Mutants of a minibinder against a bacterial BrnT family toxin

Target, a BrnT family toxin: MYFEWSEIKNHVNYEKHGVWFEEAQTVWTTGSSVEFYDPEHSFEIEDRFIRIGLSEKLNLLLVVFCERADGTVIRIISSRRATLKERVQYEKGI

Starting binder: RELVELSRAQLRFVFDEINRFFRENGIRFSSLGEYDMEELRRRFIAFLRKADGFDFSDDEVRVVEDAFDFMFIYVVRARQ

In silico complex, binder last:
Amino acid sequence: MYFEWSEIKNHVNYEKHGVWFEEAQTVWTTGSSVEFYDPEHSFEIEDRFIRIGLSEKLNLLLVVFCERADGTVIRIISSRRATLKERVQYEKGI
Amino acid sequence: RELVELSRAQLRFVFDEINRFFRENGIRFSSLGEYDMEELRRRFIAFLRKADGFDFSDDEVRVVEDAFDFMFIYVVRARQ
């Protein structure tokens, strides 16, 4: 499993959300996370998924991503901290 | 506690069924905020259990319920 992203989008994401994609990718390695299909964007460009989980810095992040190369590559599109409602829902699932 | 995760194929099946459920009931993503999340989730799960090709364990259904609720919360926030 490999990660990729646009460095321009990484910088834009940091300016908007205060989250680097380097931190976002750690959500895949820290344990419990939840994924769902992104209904807002998937049918227009490519299948997009949302993963919510703890980063290695213990921030609860929402990560928008897609899969490339038949699922062996994760392309990170955006990431932000979870809202309070999202955190409450995450805590119910663990 | 063991982590139960859905496969990509399972996730796609669930979202295809969400779209079909919404279409058959006249529900738009733009209007999700008009609905009670728990009631809509229960209606969807009943619909999903009747779907052709349904093949989920009880533990997997709980993951589907959680994913449905996340989707609901996410979509409602995105529309504000």

All structures and binding effects are computed rather than measured, and may be mistaken.

1. According to the prediction, the Ile73→Lys mutant binds the target far worse than the starting design. Ile73, in binder helix 3, rests against target Lys85 and Gln89, whereas the mutant cannot be placed reliably on the target. A positive charge beside target Lys85 is plausibly unfavorable, as is the loss of a branched hydrophobic side chain. The starting design remains the running best.

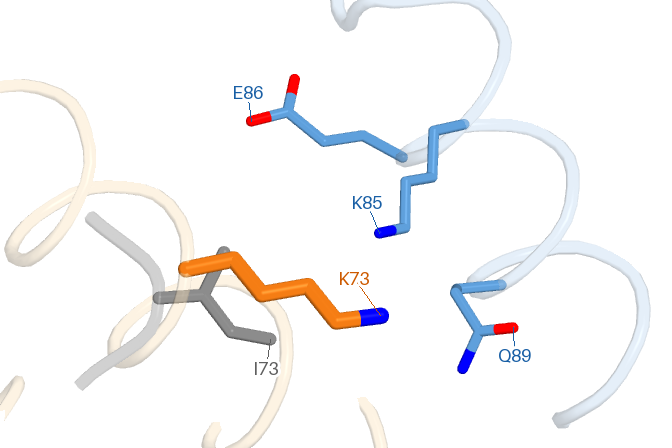
Binder Ile73→Lys, with the old side chain in gray, the new one in orange, and target Lys85, Glu86 and Gln89 in blue. Only one of the repeated predictions is pictured each time, with dashes for its possible hydrogen bonds; some don't hold up in repeat predictions, and the text doesn't count them.

2. For the Arg1→Val/Phe70→Tyr mutant, the predicted strength of binding shrinks greatly. The binder's N-terminal Arg1 hydrogen-bonds to the backbone of target Gly93, and Phe70, in helix 3, sits among target Val34, Phe36, Ile52, Glu86, Gln89 and Tyr90. The mutant has no dependable binding mode and is set aside. Burying a hydroxyl in this largely hydrophobic pocket may be costly, but either mutation could be responsible.

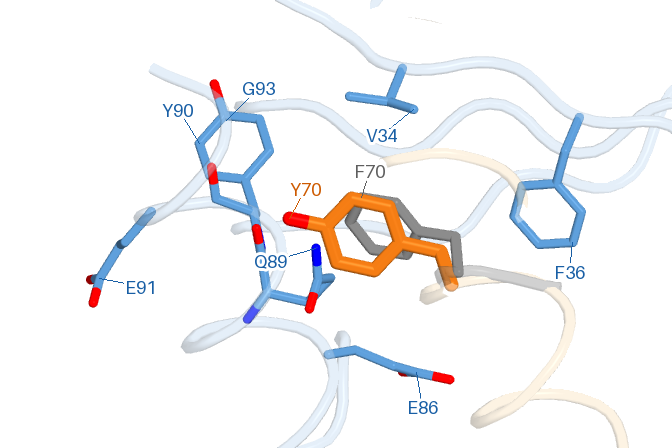
Binder Phe70→Tyr, overlaid on the earlier design's pose, with target Val34, Phe36, Glu86, Gln89 and Tyr90.

3. When Arg12→Asn is put into the binder, modelled affinity for the target falls sharply. Arg12, in helix 1, forms a salt bridge with target Asp47 and a hydrogen bond to target Tyr37. The mutant's position on the target is uncertain, but asparagine is uncharged and probably too short to reach these partners. Arg12 is retained.

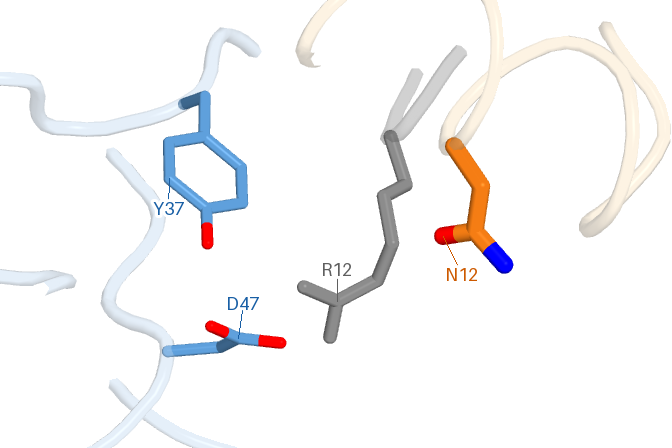
Binder Arg12→Asn, overlaid on the earlier design's pose, with target Tyr37 and Asp47.

4. In this model, Phe29→Tyr appears to leave the binder far better at binding the target. Either ring at this loop position lies against target Pro39, so the local contacts do not explain the gain. Elsewhere, binder Tyr74 acquires a hydrogen bond to target Asp38, binder Leu11 shifts from target Phe49 to Tyr37, and binder Arg1 settles against target Gly93, suggesting a small reseating of the interface. This mutant becomes the running best.

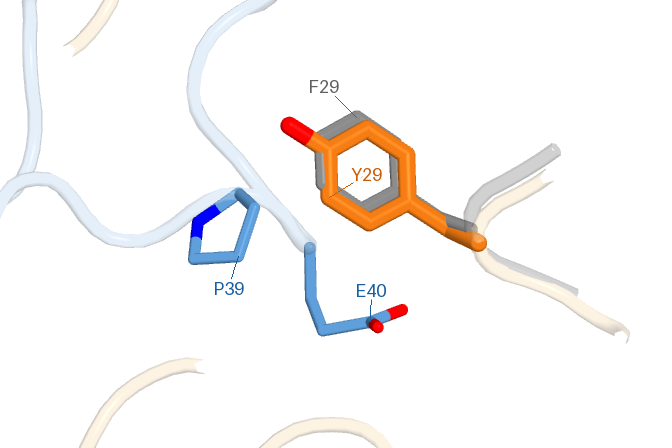
Binder Phe29→Tyr beside target Pro39 and Glu40.

5. Should the binder carry Leu11→Tyr, its affinity for the target is expected to fall steeply. Leu11, in helix 1, touches target Glu35 and Tyr37. Tyrosine adds a hydrogen bond to the Glu35 backbone and trades Tyr37 for target Phe49. Although binder Ala67 now meets target Phe36, binder Tyr74 loses its hydrogen bond to target Asp38, and binder Ala78 leaves target Glu40. The larger ring may shift the binder enough to outweigh its new bond. Leu11 stays.

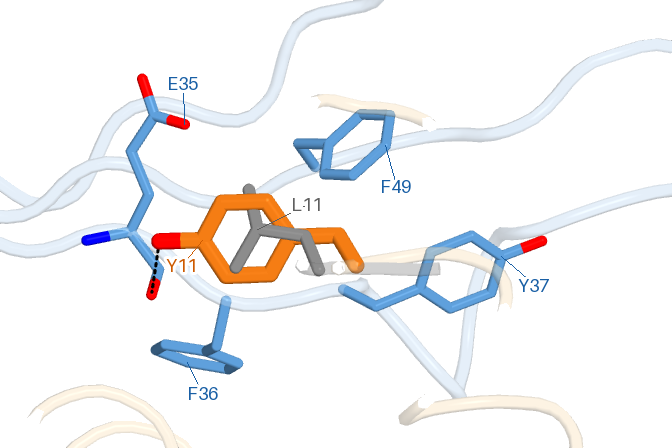
Binder Leu11→Tyr among target Glu35, Phe36, Tyr37 and Phe49.

6. The computed binding outcome for Arg79→His, compared with the running best, is a gain. Arg79, at the end of binder helix 3, lies against target Glu40 and forms a salt bridge with it. Histidine keeps the packing and offers a hydrogen bond instead, while binder Asp66 loses its hydrogen bond to target Gln89. The compact, less flexible ring may engage the glutamate at a lower entropic cost. His79 joins Tyr29 in the running best.

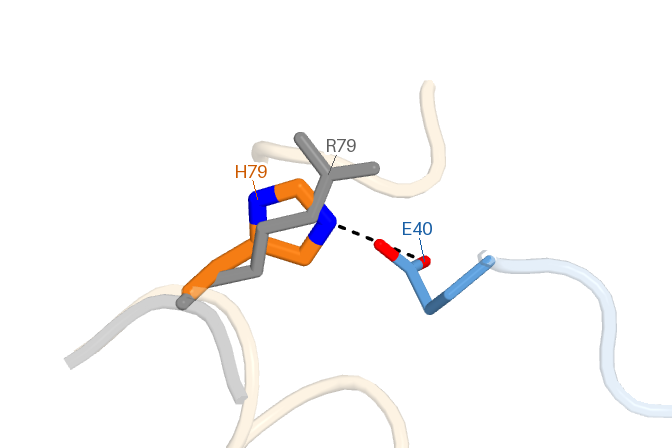
Binder Arg79→His beside target Glu40.

7. The Arg8→Phe mutant is predicted to bind the target far worse than the running best. Arg8, in binder helix 1, forms salt bridges with target Glu35 and Glu67 and leans on target Phe49. Phenylalanine contacts target Phe65, Glu67 and Gly71 but can form neither bridge, and binder Arg12 no longer packs against target Tyr37. Aromatic packing seems a poor substitute for positive charge at this acidic patch, and Arg8 is kept.

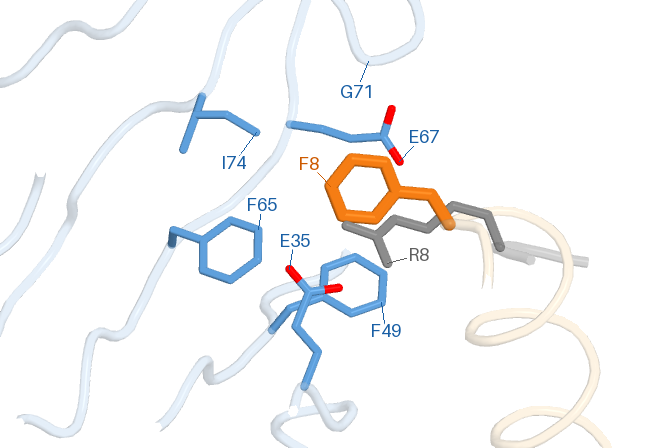
Binder Arg8→Phe with target Glu35, Phe49, Phe65, Glu67 and Gly71.

8. For the Arg1→Gln mutant, the computed strength of binding shrinks. In the running best, Arg1 lies across target Val34, Tyr90 and Gly93 and hydrogen-bonds to the backbone of the latter two. Glutamine makes no lasting contact, and new packing between binder Asp69 and target Gln89 apparently does not compensate. The reach of arginine may help tether the binder's N terminus. The mutation is dropped.

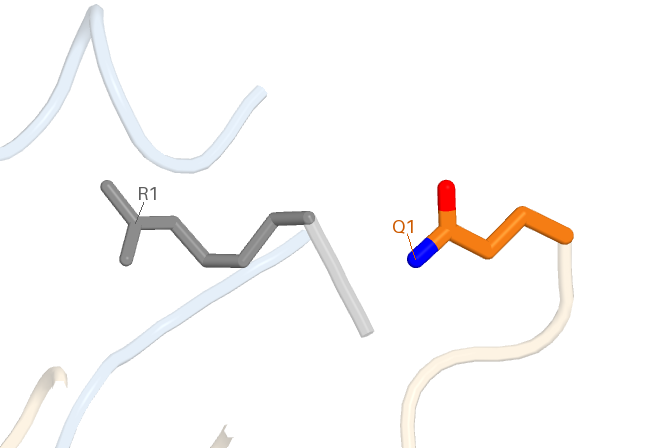
Binder Arg1→Gln, with the old binder overlaid on the new pose and no target residue near enough to be drawn.

9. With Ile73→Ser in the binder, predicted affinity for the target falls markedly. Ile73 rests on target Gln89 in the running best, and the serine mutant yields no well-defined complex. Since both long, charged lysine and small, neutral serine fare poorly here, loss of hydrophobic packing is a likelier common cause than charge repulsion. Ile73 is retained.

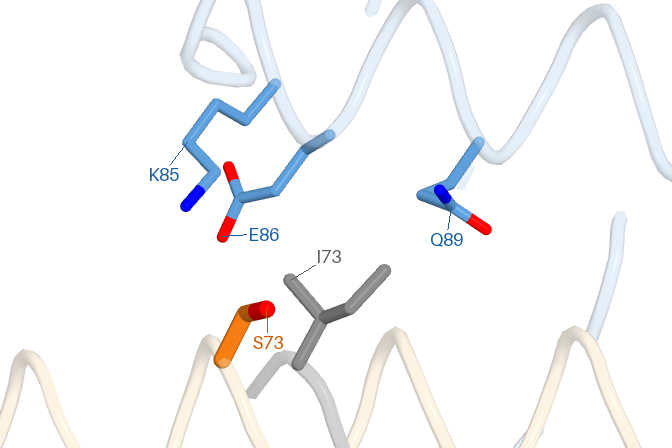
Binder Ile73→Ser with target Lys85, Glu86 and Gln89.

10. As modelled, Arg77→Gly leaves the binder no better or worse at binding the target. Arg77, in helix 3, touches target Arg80 and Thr83, bringing two positive charges together. Glycine gives up both the packing and the repulsion, which may roughly cancel. Other contacts shuffle, with target Glu86, for example, meeting binder Ile73 in place of Phe70. The running best is unchanged.

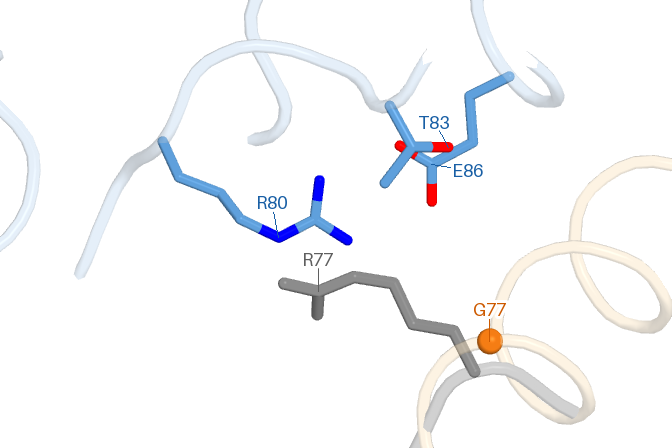
Binder Arg77→Gly with target Arg80, Thr83 and Glu86.

11. Should the binder carry Asp69→Ala/Phe70→Leu, its affinity for the target is expected to rise. In helix 3, Ala69 replaces the aspartate's hydrogen bond to target Gln89 with simple packing. Leu70 keeps the phenylalanine's contacts with target Val34, Ile52, Glu86 and Gln89 but not those with Phe36 and Tyr90, and binder Ile73 gains target Glu86. Leucine may fit the pocket more easily, or removing a negative charge may help, but neither mutation is tested alone. Both enter the running best.

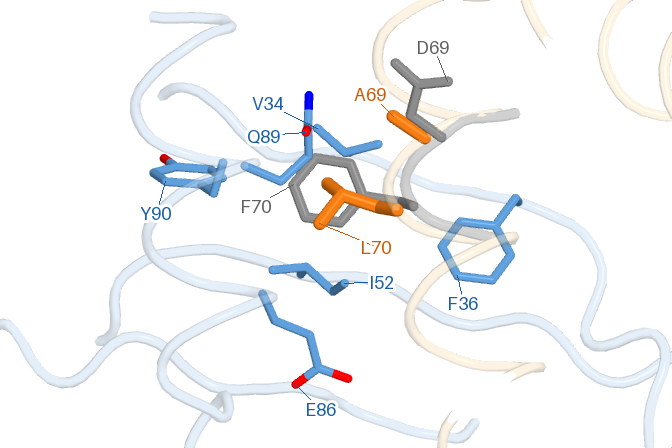
Binder Asp69→Ala/Phe70→Leu with target Val34, Phe36, Ile52, Glu86, Gln89 and Tyr90.

12. The predicted binding outcome for Glu65→Ser, relative to the running best, is essentially no change. Neither side chain at this position in binder helix 3 engages the target persistently, which probably explains why the change in size and charge is tolerated. The mutation is not carried forward.

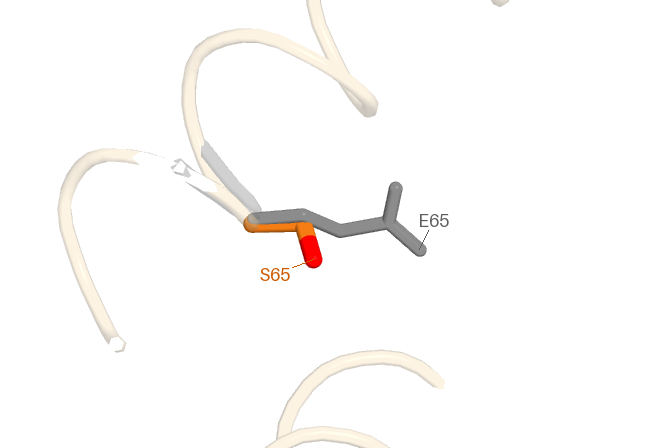
Binder Glu65→Ser, with no target residue near enough to be drawn.

13. According to the prediction, the Asp66→Glu mutant binds the target about as well as the running best. Asp66, in binder helix 3, only grazes target Val34 and Gly93. The longer glutamate lies against target Val34 and Gln89 and hydrogen-bonds to the latter, while binder Phe15 reaches target Ser42. The cost of ordering and desolvating a flexible, charged side chain may offset these additions. Asp66 stays.

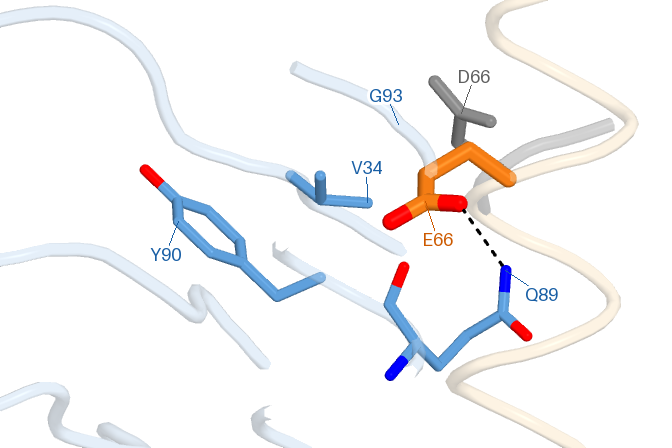
Binder Asp66→Glu with target Val34, Gln89, Tyr90 and Gly93.

14. For the Leu70→Thr/Ile73→Asn mutant, the modelled strength of binding drops steeply. Binder Leu70 occupies the pocket lined by target Val34, Ile52, Glu86 and Gln89, and binder Ile73 covers target Lys85, Glu86 and Gln89. With both made polar, no trustworthy arrangement of the complex emerges. Helix 3 has probably lost a hydrophobic anchor, although the share due to each mutation is unknown. Neither is kept.

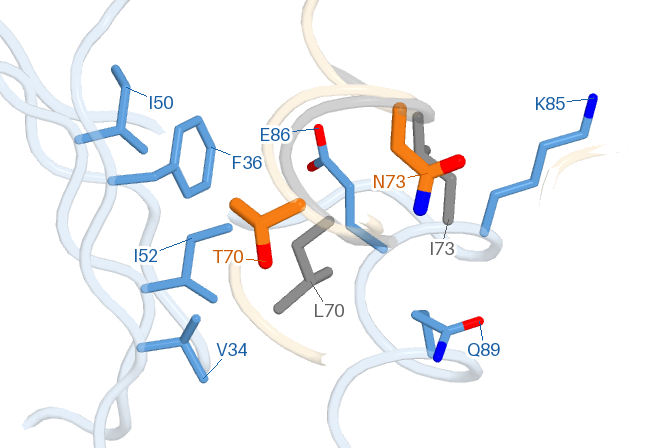
Binder Leu70→Thr/Ile73→Asn, overlaid on the earlier design's pose, with target Val34, Ile52, Lys85, Glu86 and Gln89.

15. When Phe15→Leu is introduced, computed affinity for the target falls sharply. Phe15, in binder helix 1, lies against target Tyr37 and Pro39, and leucine touches the same residues. Elsewhere, binder Leu11 loses target Tyr37 and binder Leu70 gains target Phe36. The local partners do not account for the loss, but a flat aromatic face may suit tyrosine and proline rings better than an aliphatic group does. Phe15 is retained.

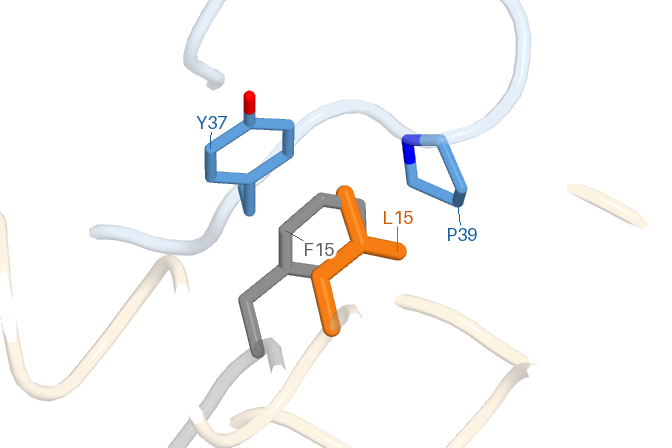
Binder Phe15→Leu beside target Tyr37 and Pro39.

16. In this model, Val63→Thr appears to make the binder neither better nor worse at binding the target. The mutation swaps a methyl for a hydroxyl in helix 3 while preserving the side chain's shape. Neither residue maintains contact with the target, consistent with the neutral result. The running best keeps Val63.

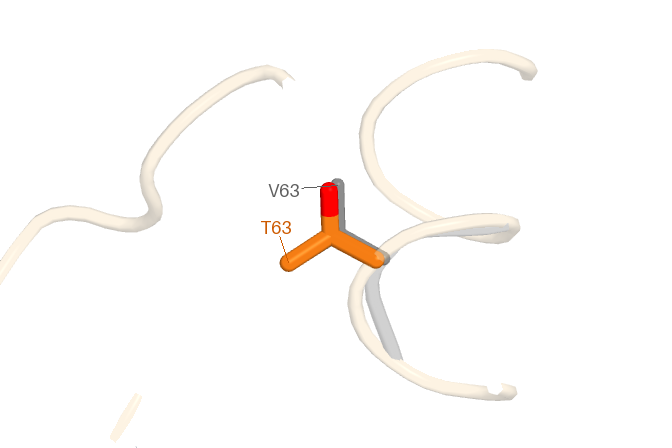
Binder Val63→Thr, with no target residue close enough to be shown.

17. Should the binder carry Leu70→Val, its affinity is predicted to fall far below that of the running best. Valine keeps target Ile52 and Gln89 and picks up Phe36, but loses Val34 and Glu86. Binder Leu11 and Arg12 both stop packing against target Tyr37, while binder Asp66 moves onto target Gly93. Since the pocket accepts phenylalanine and leucine, valine is probably too short, and its β-branching is also less favorable in a helix. Leu70 stays.

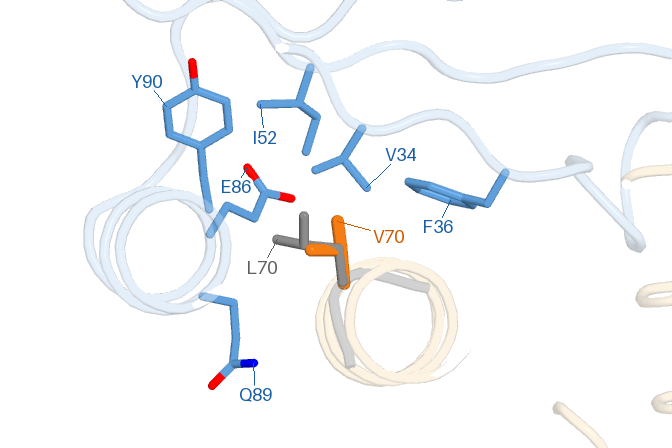
Binder Leu70→Val among target Val34, Phe36, Ile52, Glu86, Gln89 and Tyr90.

18. The computed binding outcome for Phe15→Val, against the running best, is a large loss. Valine still touches target Tyr37 and Pro39, binder Ile18 and Asn19 now engage that proline, and binder Tyr29 reaches target Glu40. However, binder Tyr74 parts from target Asp38, and binder Ile73 from target Glu86. Together with the leucine mutant, this suggests that position 15 needs the size or aromatic character of phenylalanine, which is kept.

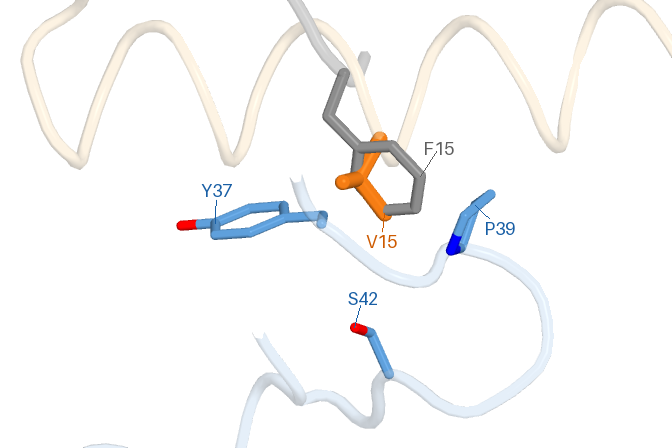
Binder Phe15→Val with target Tyr37, Pro39 and Ser42.

19. The Ile73→Val/Tyr74→Phe mutant is predicted to bind the target far worse than the running best. In binder helix 3, Val73 keeps target Lys85 and Glu86 but no longer reaches Gln89. Binder Phe74 retains target Phe36, Ile50 and Leu62 and adds Pro39, but loses Glu40 and Asp38, including the hydrogen bond to the latter. Binder Ala78 also leaves target Glu40. The missing hydroxyl, the shorter side chain at 73 or both may be responsible, and neither mutation is adopted.

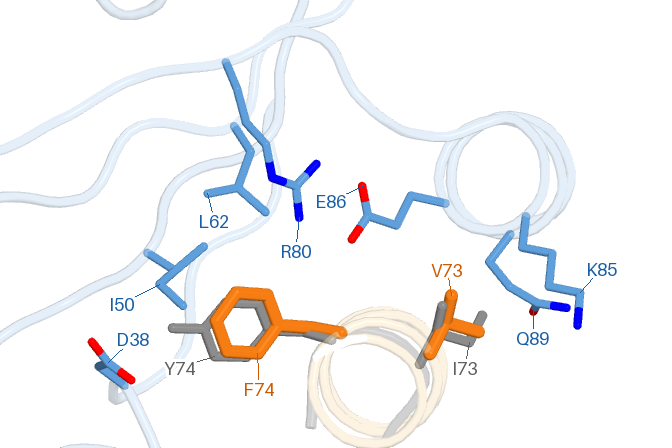
Binder Ile73→Val/Tyr74→Phe with target Asp38, Ile50, Leu62, Lys85, Glu86 and Gln89.

The best design overall carries Phe29→Tyr/Asp69→Ala/Phe70→Leu/Arg79→His. Its interface is modelled with confidence, and it is predicted to bind far better than the starting design.

Final binder: RELVELSRAQLRFVFDEINRFFRENGIRYSSLGEYDMEELRRRFIAFLRKADGFDFSDDEVRVVEDAFALMFIYVVRAHQ

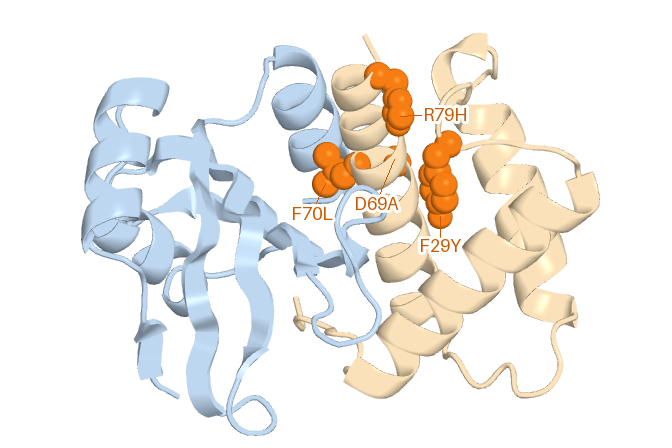
The whole final complex, with the target in pale blue, the binder in pale orange and the side chains that differ from the start as orange spheres.

The predictions favor a binder that grips this target with hydrophobic side chains on helix 3 and a mix of charge and packing on helix 1. In helix 3, they favor leucine at 70, together with alanine at 69, for the pocket around target Val34 and Ile52, and isoleucine at 73 against the target helix bearing Lys85 and Gln89. Binder Tyr74 combines ring packing with a hydrogen bond to target Asp38. That bond appears with a large gain and disappears in several large losses, although no mutant isolates it.

In helix 1, the predictions favor arginine at 8 for target Glu35 and Glu67, arginine at 12 for target Asp47, and leucine at 11 and phenylalanine at 15 around target Tyr37. Along the target loop containing Pro39 and Glu40, they prefer tyrosine at binder position 29 and histidine at 79. Arginine is preferred to glutamine at binder position 1, although it is not among the final design's steady contacts. Binder positions 63, 65, 66 and 77 tolerate the one replacement tried at each.

The binder changes to avoid are lysine or serine at 73, valine at 70, a smaller aliphatic residue at 15, tyrosine at 11 and removal of the arginine at 8 or 12. Hydroxyl-bearing residues at 70 are also suspect, though they occur only in double mutants. Added contacts alone do not ensure better predicted binding, as the new hydrogen bonds from binder positions 11 and 66 show.